Scientist: The target is preprotein translocase subunit SecA from Bacillales.

Target sequence: MFAVHFFDKNTLFISKLLNEVPALGSEIKLKGRKGRITEVSELEENKFRVQVEFEAIKKQPLVSAIDKKKRK

Starting binder: SWADEVIEVIEIARMNVEEVLGDGGASRRKKRRLAILLNKATRVVRRLKRARGRRLKRRLIMEAADLFNRIYRILDQ

Folding the sequences together gives this model.
Amino acid sequence: MFAVHFFDKNTLFISKLLNEVPALGSEIKLKGRKGRITEVSELEENKFRVQVEFEAIKKQPLVSAIDKKKRK
Amino acid sequence: SWADEVIEVIEIARMNVEEVLGDGGASRRKKRRLAILLNKATRVVRRLKRARGRRLKRRLIMEAADLFNRIYRILDQ
């Protein structure tokens, strides 16, 4: 079992506990957004950082509500 | 420690669930399922924080991971 931290560029997007680490180059869907895994790094035993390149957002509905809370 | 890493991941996931529960755009069914699973997972994590002995800790970690994997599948929809 692994702790996997998914990053959008330099921003932590979500963290999961997984039995398998996602493969480099595979497609994944996180919180309803599709993306591709571009980097996989082992930080410590059972701890991974995974870089995800997400599809571009064509429309921006409620993104600012979440970002506003983080900016406080 | 591994238990501390697990707790950290779960707390991050809890924040993401709470964001969805406060989101007016998410379906009522999705919110209800997430709330039930989050309550169960929170109780397991509380037990994990006070657990003694490696067998009990391992069992609680696996139980919590299963609950959060179910939560992740709902979040990813």

Colleague: All structures and binding effects here come from computation, not measurement.

Scientist: Is the binder swap Trp2Ile harmful or helpful to the complex?

Colleague: Harmful, by prediction. In helix 1, Trp2 rests against target Met1, Phe2, Ala3 and Asn46. The mutant has no reliable placement, perhaps because short, branched isoleucine cannot reach across that patch.

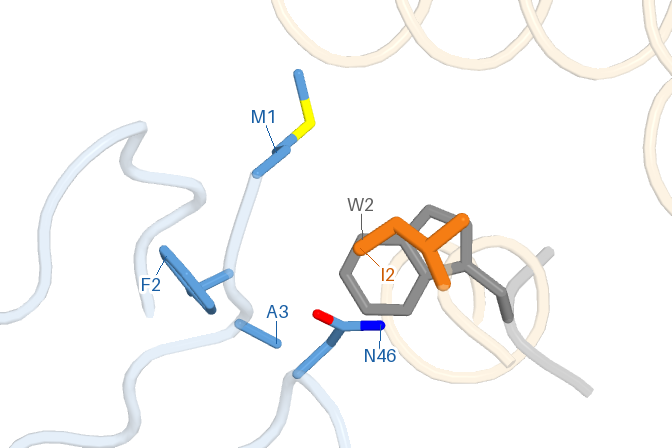
Trp2Ile, with the old side chain gray, the new one orange, and target Met1, Phe2, Ala3 and Asn46 blue. These views use one predicted model apiece and draw its polar contacts as dashes; the description keeps to bonds found in a majority of the models.

Scientist: How would Glu5His change engagement with the target?

Colleague: Predicted engagement is about unchanged, so the baseline stays. Glu5 forms a salt bridge with target Lys47 but sits near like-charged Glu44. Histidine hydrogen-bonds to target Glu44 and the Glu45 backbone, while binder Glu8 takes over the bridge. The gains and losses may cancel.

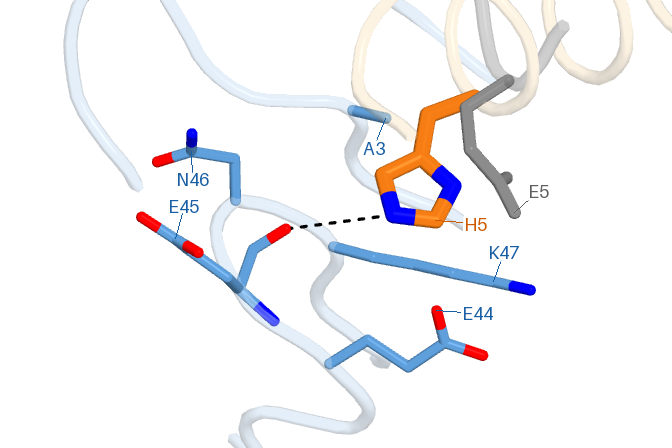
Glu5His beside target Glu44, Glu45 and Lys47.

Scientist: In which direction does Asp76Gly push binding?

Colleague: Downward, in the model. Asp76, in helix 3, makes a salt bridge with target Lys16 and a hydrogen bond to the Lys31 backbone. Glycine has no side chain for either, which may explain why no dependable pose emerges.

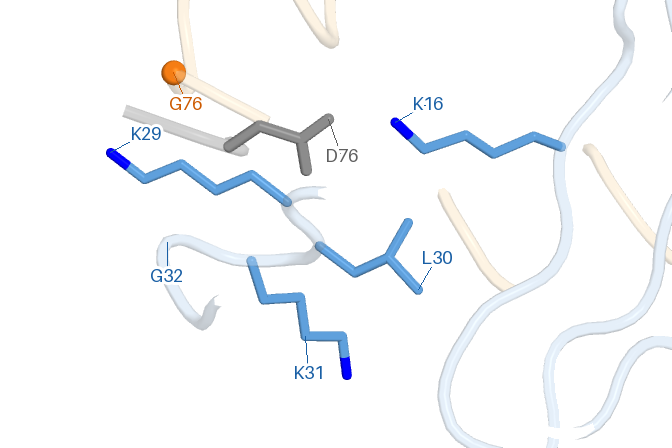
Asp76Gly beside target Lys16 and Lys31.

Scientist: Give me a call on Trp2Met with Glu5His: keep, cut, or indifferent?

Colleague: Keep; predicted binding improves, and this becomes the baseline. Methionine retains only target Met1, while histidine lies against target Ala3, Glu44, Asn46 and Lys47 and bonds to the Glu45 backbone. Binder Glu8 bridges to target Lys47, and binder Phe68 reaches target Leu17. Slimmer methionine may give histidine room, but it is untested alone, so the credit belongs to the pair.

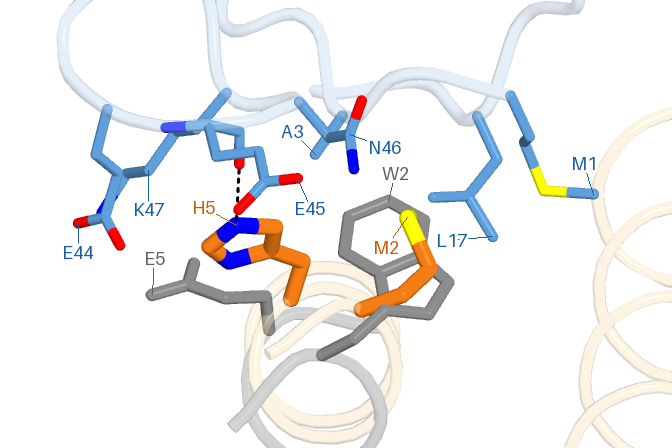
Trp2Met and Glu5His with target Met1, Ala3, Glu44, Glu45, Asn46 and Lys47.

Scientist: Would the Asn16Trp mutant bind less well than the baseline?

Colleague: No, about as well by prediction, so Asn16 stays. This helix 1 position trades its hydrogen bond to target Lys31 for packing against it. Binder Tyr72 gains contact with target Ile14, but binder Val9 and Asp76 lose their interactions with target Lys16, plausibly an even exchange.

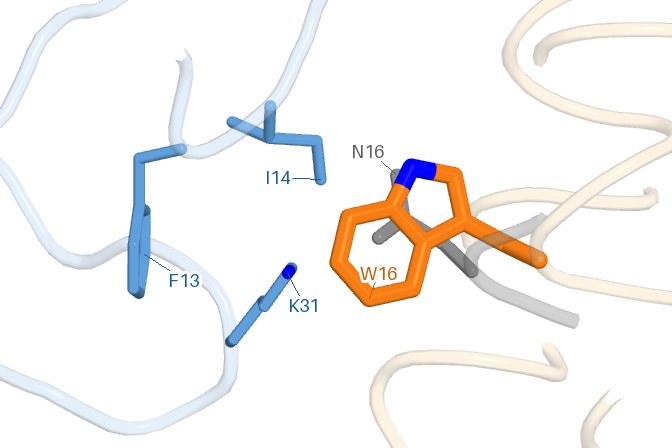
Asn16Trp beside target Phe13, Ile14 and Lys31.

Scientist: Does Ile12Val harm or help the complex?

Colleague: It is predicted to help greatly and joins the baseline. Ile12, in helix 1, touches target Leu12 and Ser15. Valine keeps both and adds Ile14. Being one carbon smaller may let the helix settle closer to that target strand.

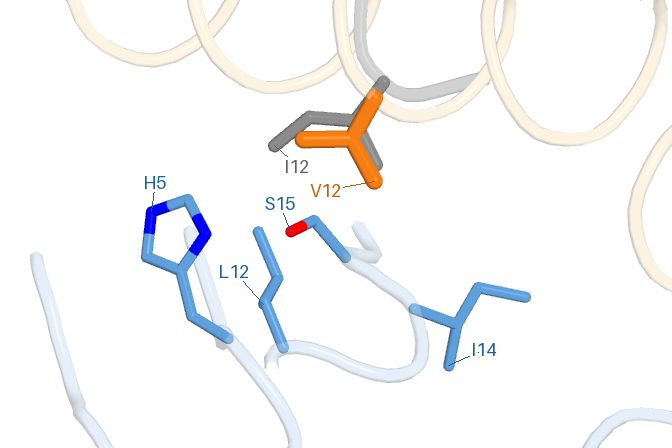
Ile12Val with target Leu12, Ile14 and Ser15.

Scientist: What would Tyr72Asn do to engagement?

Colleague: It strengthens modelled engagement and is carried forward. Tyr72, in helix 3, leans on target Ser15 and Lys16 and hydrogen-bonds to the Ser15 backbone. Asparagine preserves that bond and touches target Ile14, while binder Phe68 picks up target Ser15 and Lys16. A compact amide probably satisfies the strand's backbone with less bulk in the way.

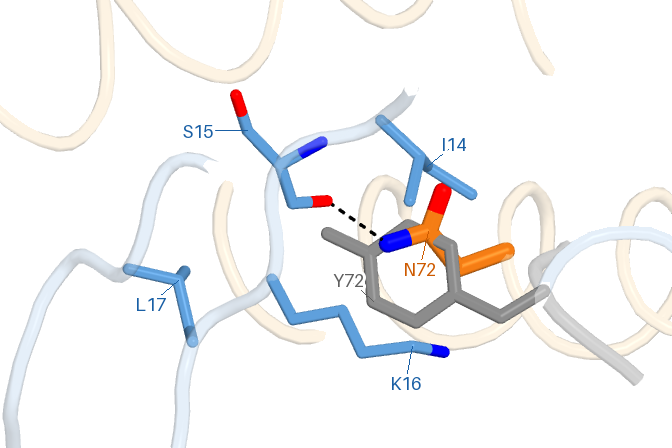
Tyr72Asn beside target Ile14, Ser15 and Lys16.

Scientist: Which way do Val12Gln and Asp76Gln together push binding?

Colleague: Sharply downward, by prediction. Gln12 only grazes target His5, Leu12 and Ser15. Gln76 merely brushes target Ile14, with the Lys16 salt bridge and Lys31 backbone bond gone. Losing nonpolar packing and losing charge could both matter, and their shares cannot be separated.

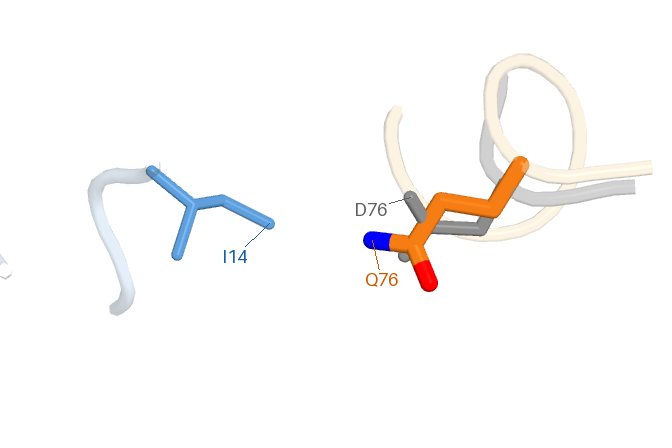
Asp76Gln near target Ile14, with the old binder laid onto the new pose.

Scientist: Keep, cut, or indifferent on Glu8Thr with Asp76Trp?

Colleague: Cut; computed binding is far worse. The swaps remove the acids that pair with target Lys47 and Lys16, and the mutant cannot be placed with confidence. Tryptophan's bulk may add trouble, though neither swap can be blamed alone.

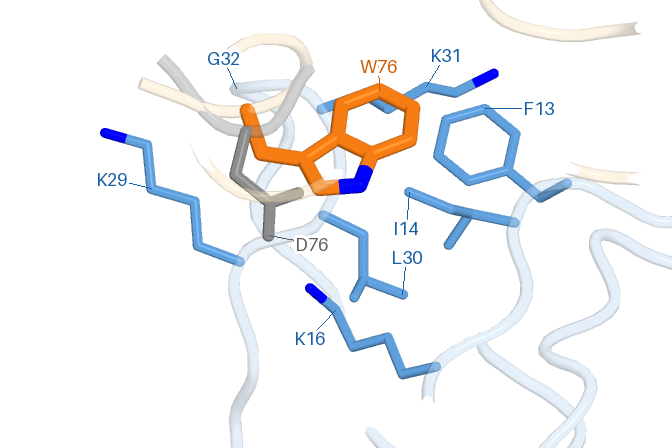
Asp76Trp near target Ile14, Lys16 and Lys31, with the mutant laid onto the earlier design's pose.

Scientist: Would Glu8Gln bind less well than the baseline?

Colleague: Yes, it is expected to. Glutamine still touches target His5 from helix 1, but the salt bridge to target Lys47 becomes a hydrogen bond. The two side chains are shaped alike, which suggests the charge itself matters.

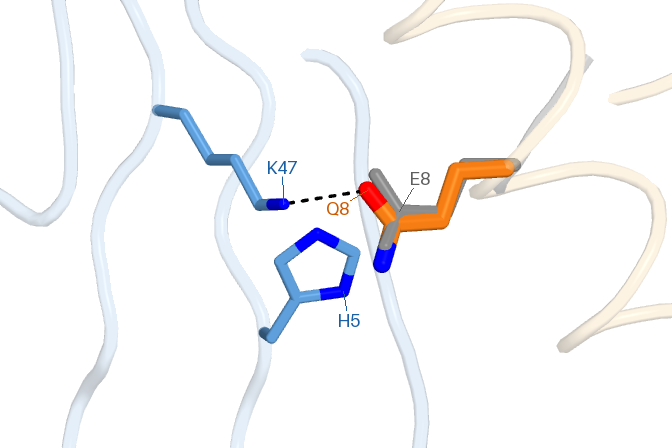
Glu8Gln with target His5 and Lys47.

Scientist: Is His5Asn on the binder harmful or helpful?

Colleague: Neither; the prediction is roughly neutral, and histidine stays. Asparagine keeps target Ala3 but loses Glu44, Glu45, Asn46 and Lys47. The contacts don't explain why that costs so little.

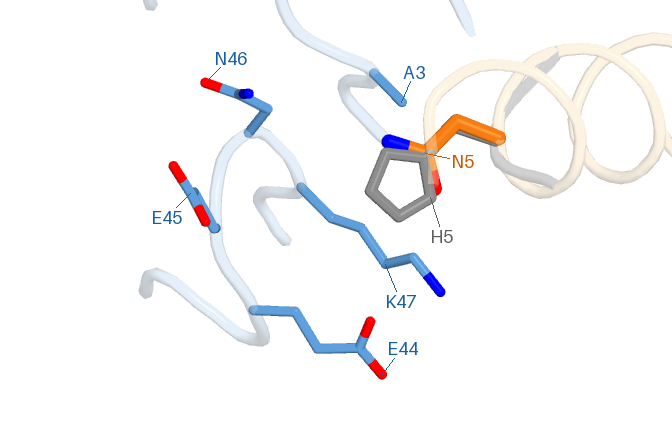
Binder His5Asn with target Ala3, Glu44, Glu45, Asn46 and Lys47.

Scientist: How would Leu75Trp change engagement?

Colleague: It greatly weakens predicted engagement. Leu75, in helix 3, only skims target Ile14 and Lys31. Tryptophan presses against Ile14, while binder Asn72 loses its contact there. The large ring may crowd its neighbor out of position.

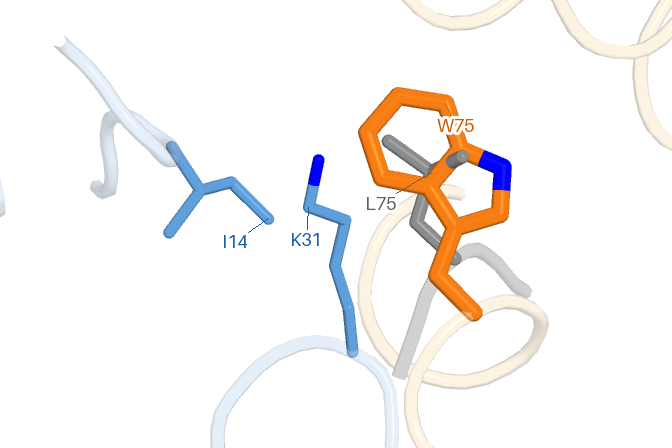
Leu75Trp beside target Ile14 and Lys31.

Scientist: In which direction does Phe68Ile move binding?

Colleague: Upward in the model, so it enters the baseline. Phe68, in helix 3, spans target Ser15, Lys16 and Leu17, whereas isoleucine touches only Leu17. However, binder Val9 now meets target Ala3 and Lys16, and binder Asn72 also reaches Lys16. Trimming the ring seems to let the neighbors seat better.

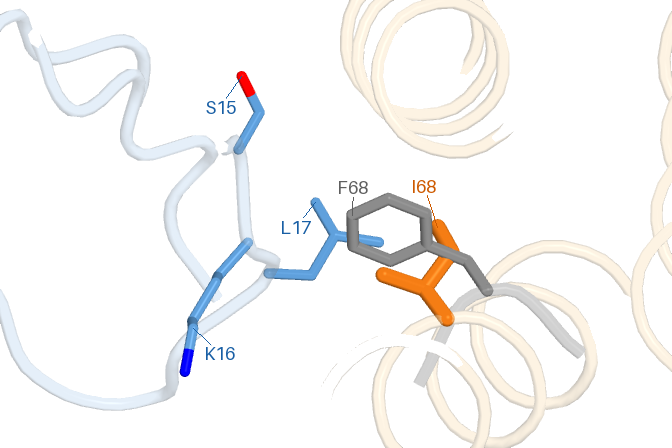
Phe68Ile with target Ser15, Lys16 and Leu17.

Scientist: What's your call on Asn16Leu?

Colleague: Indifferent; predicted binding is flat, and Asn16 remains. Its hydrogen bonds to target Lys31 and the Phe13 backbone give way to leucine's contact with target Ile14. Nonpolar packing may roughly repay the lost bonds.

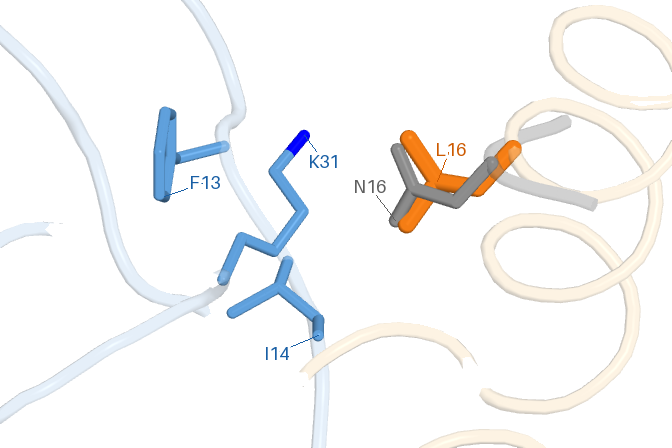
Asn16Leu beside target Phe13, Ile14 and Lys31.

Scientist: Would a mutant with Val9His and Val12Leu bind less well?

Colleague: Yes, far less well by prediction. Binder Val9 nestles among target Ala3, Ser15, Lys16 and Leu17, and Val12 against target Leu12, Ile14 and Ser15. With both enlarged, no trustworthy pose appears. Crowding is a likely cause, from either swap or both.

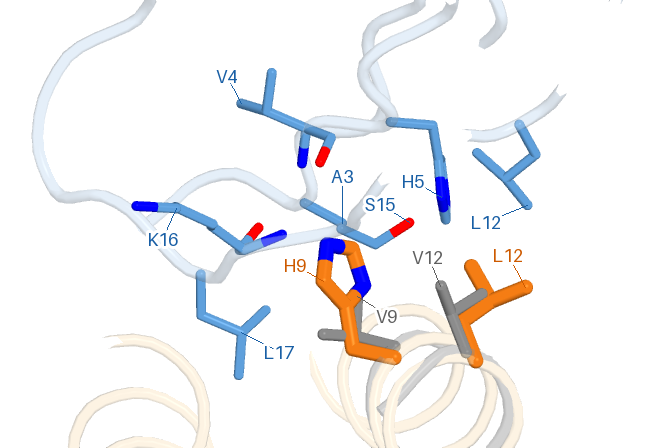
Val9His and Val12Leu near target Ala3, Leu12, Ser15 and Leu17, with the mutant laid onto the earlier design's pose.

Scientist: Are Glu18His and Asp66Asn together harmful or helpful?

Colleague: Roughly neutral in the model, so neither is kept. Position 18 in helix 1 and position 66 in helix 3 make no consistent target contact before or after. Binder Glu19 gains a salt bridge with target Lys31, without evident benefit.

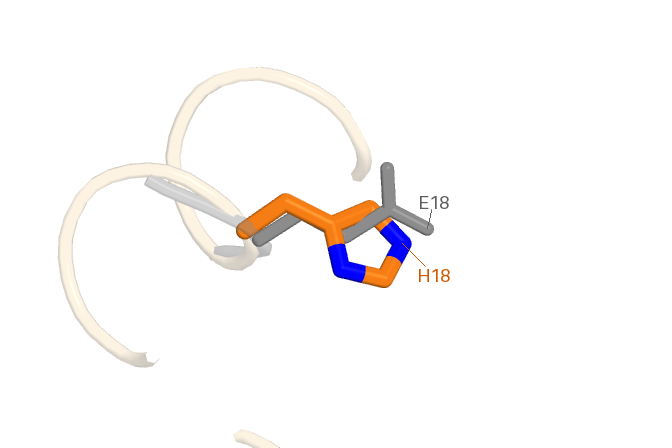
Glu18His, with no target residue close enough to draw.

Scientist: Which design comes out best overall?

Colleague: The one carrying Trp2Met, Glu5His, Ile12Val, Phe68Ile and Tyr72Asn. It is predicted to bind far better than the start, with a confidently modelled interface.

Final binder: SMADHVIEVIEVARMNVEEVLGDGGASRRKKRRLAILLNKATRVVRRLKRARGRRLKRRLIMEAADLINRINRILDQ

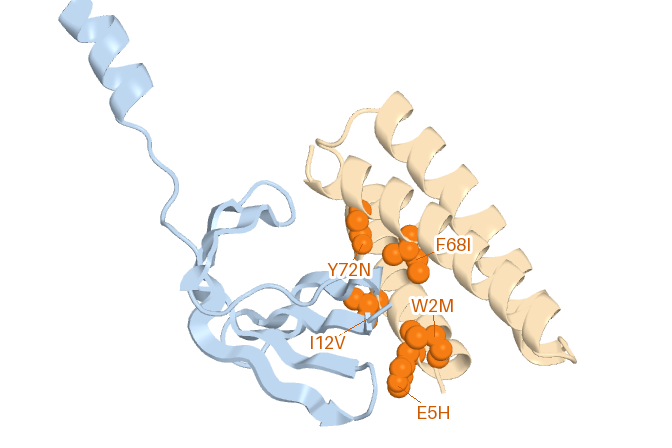
The final complex, with the target pale blue, the binder pale orange, and side chains that differ from the start as orange spheres.

Scientist: So what does this target want from a binder?

Colleague: The predictions favor compact side chains along the target strand from Leu12 to Leu17. On the binder, that means nonpolar Val6, Val9, Val12 and Ile68, with Asn72 hydrogen-bonding to the strand's backbone. They also favor acids at binder positions 8 and 76, facing target Lys47 and Lys16.

Binder Met2 and His5 do well together, although asparagine serves about equally at position 5, and position 16 tolerates either hydrogen bonding or nonpolar packing. The predictions argue against isoleucine at position 2, tryptophan at 75, enlarging 9 and 12 together, and removing either acid.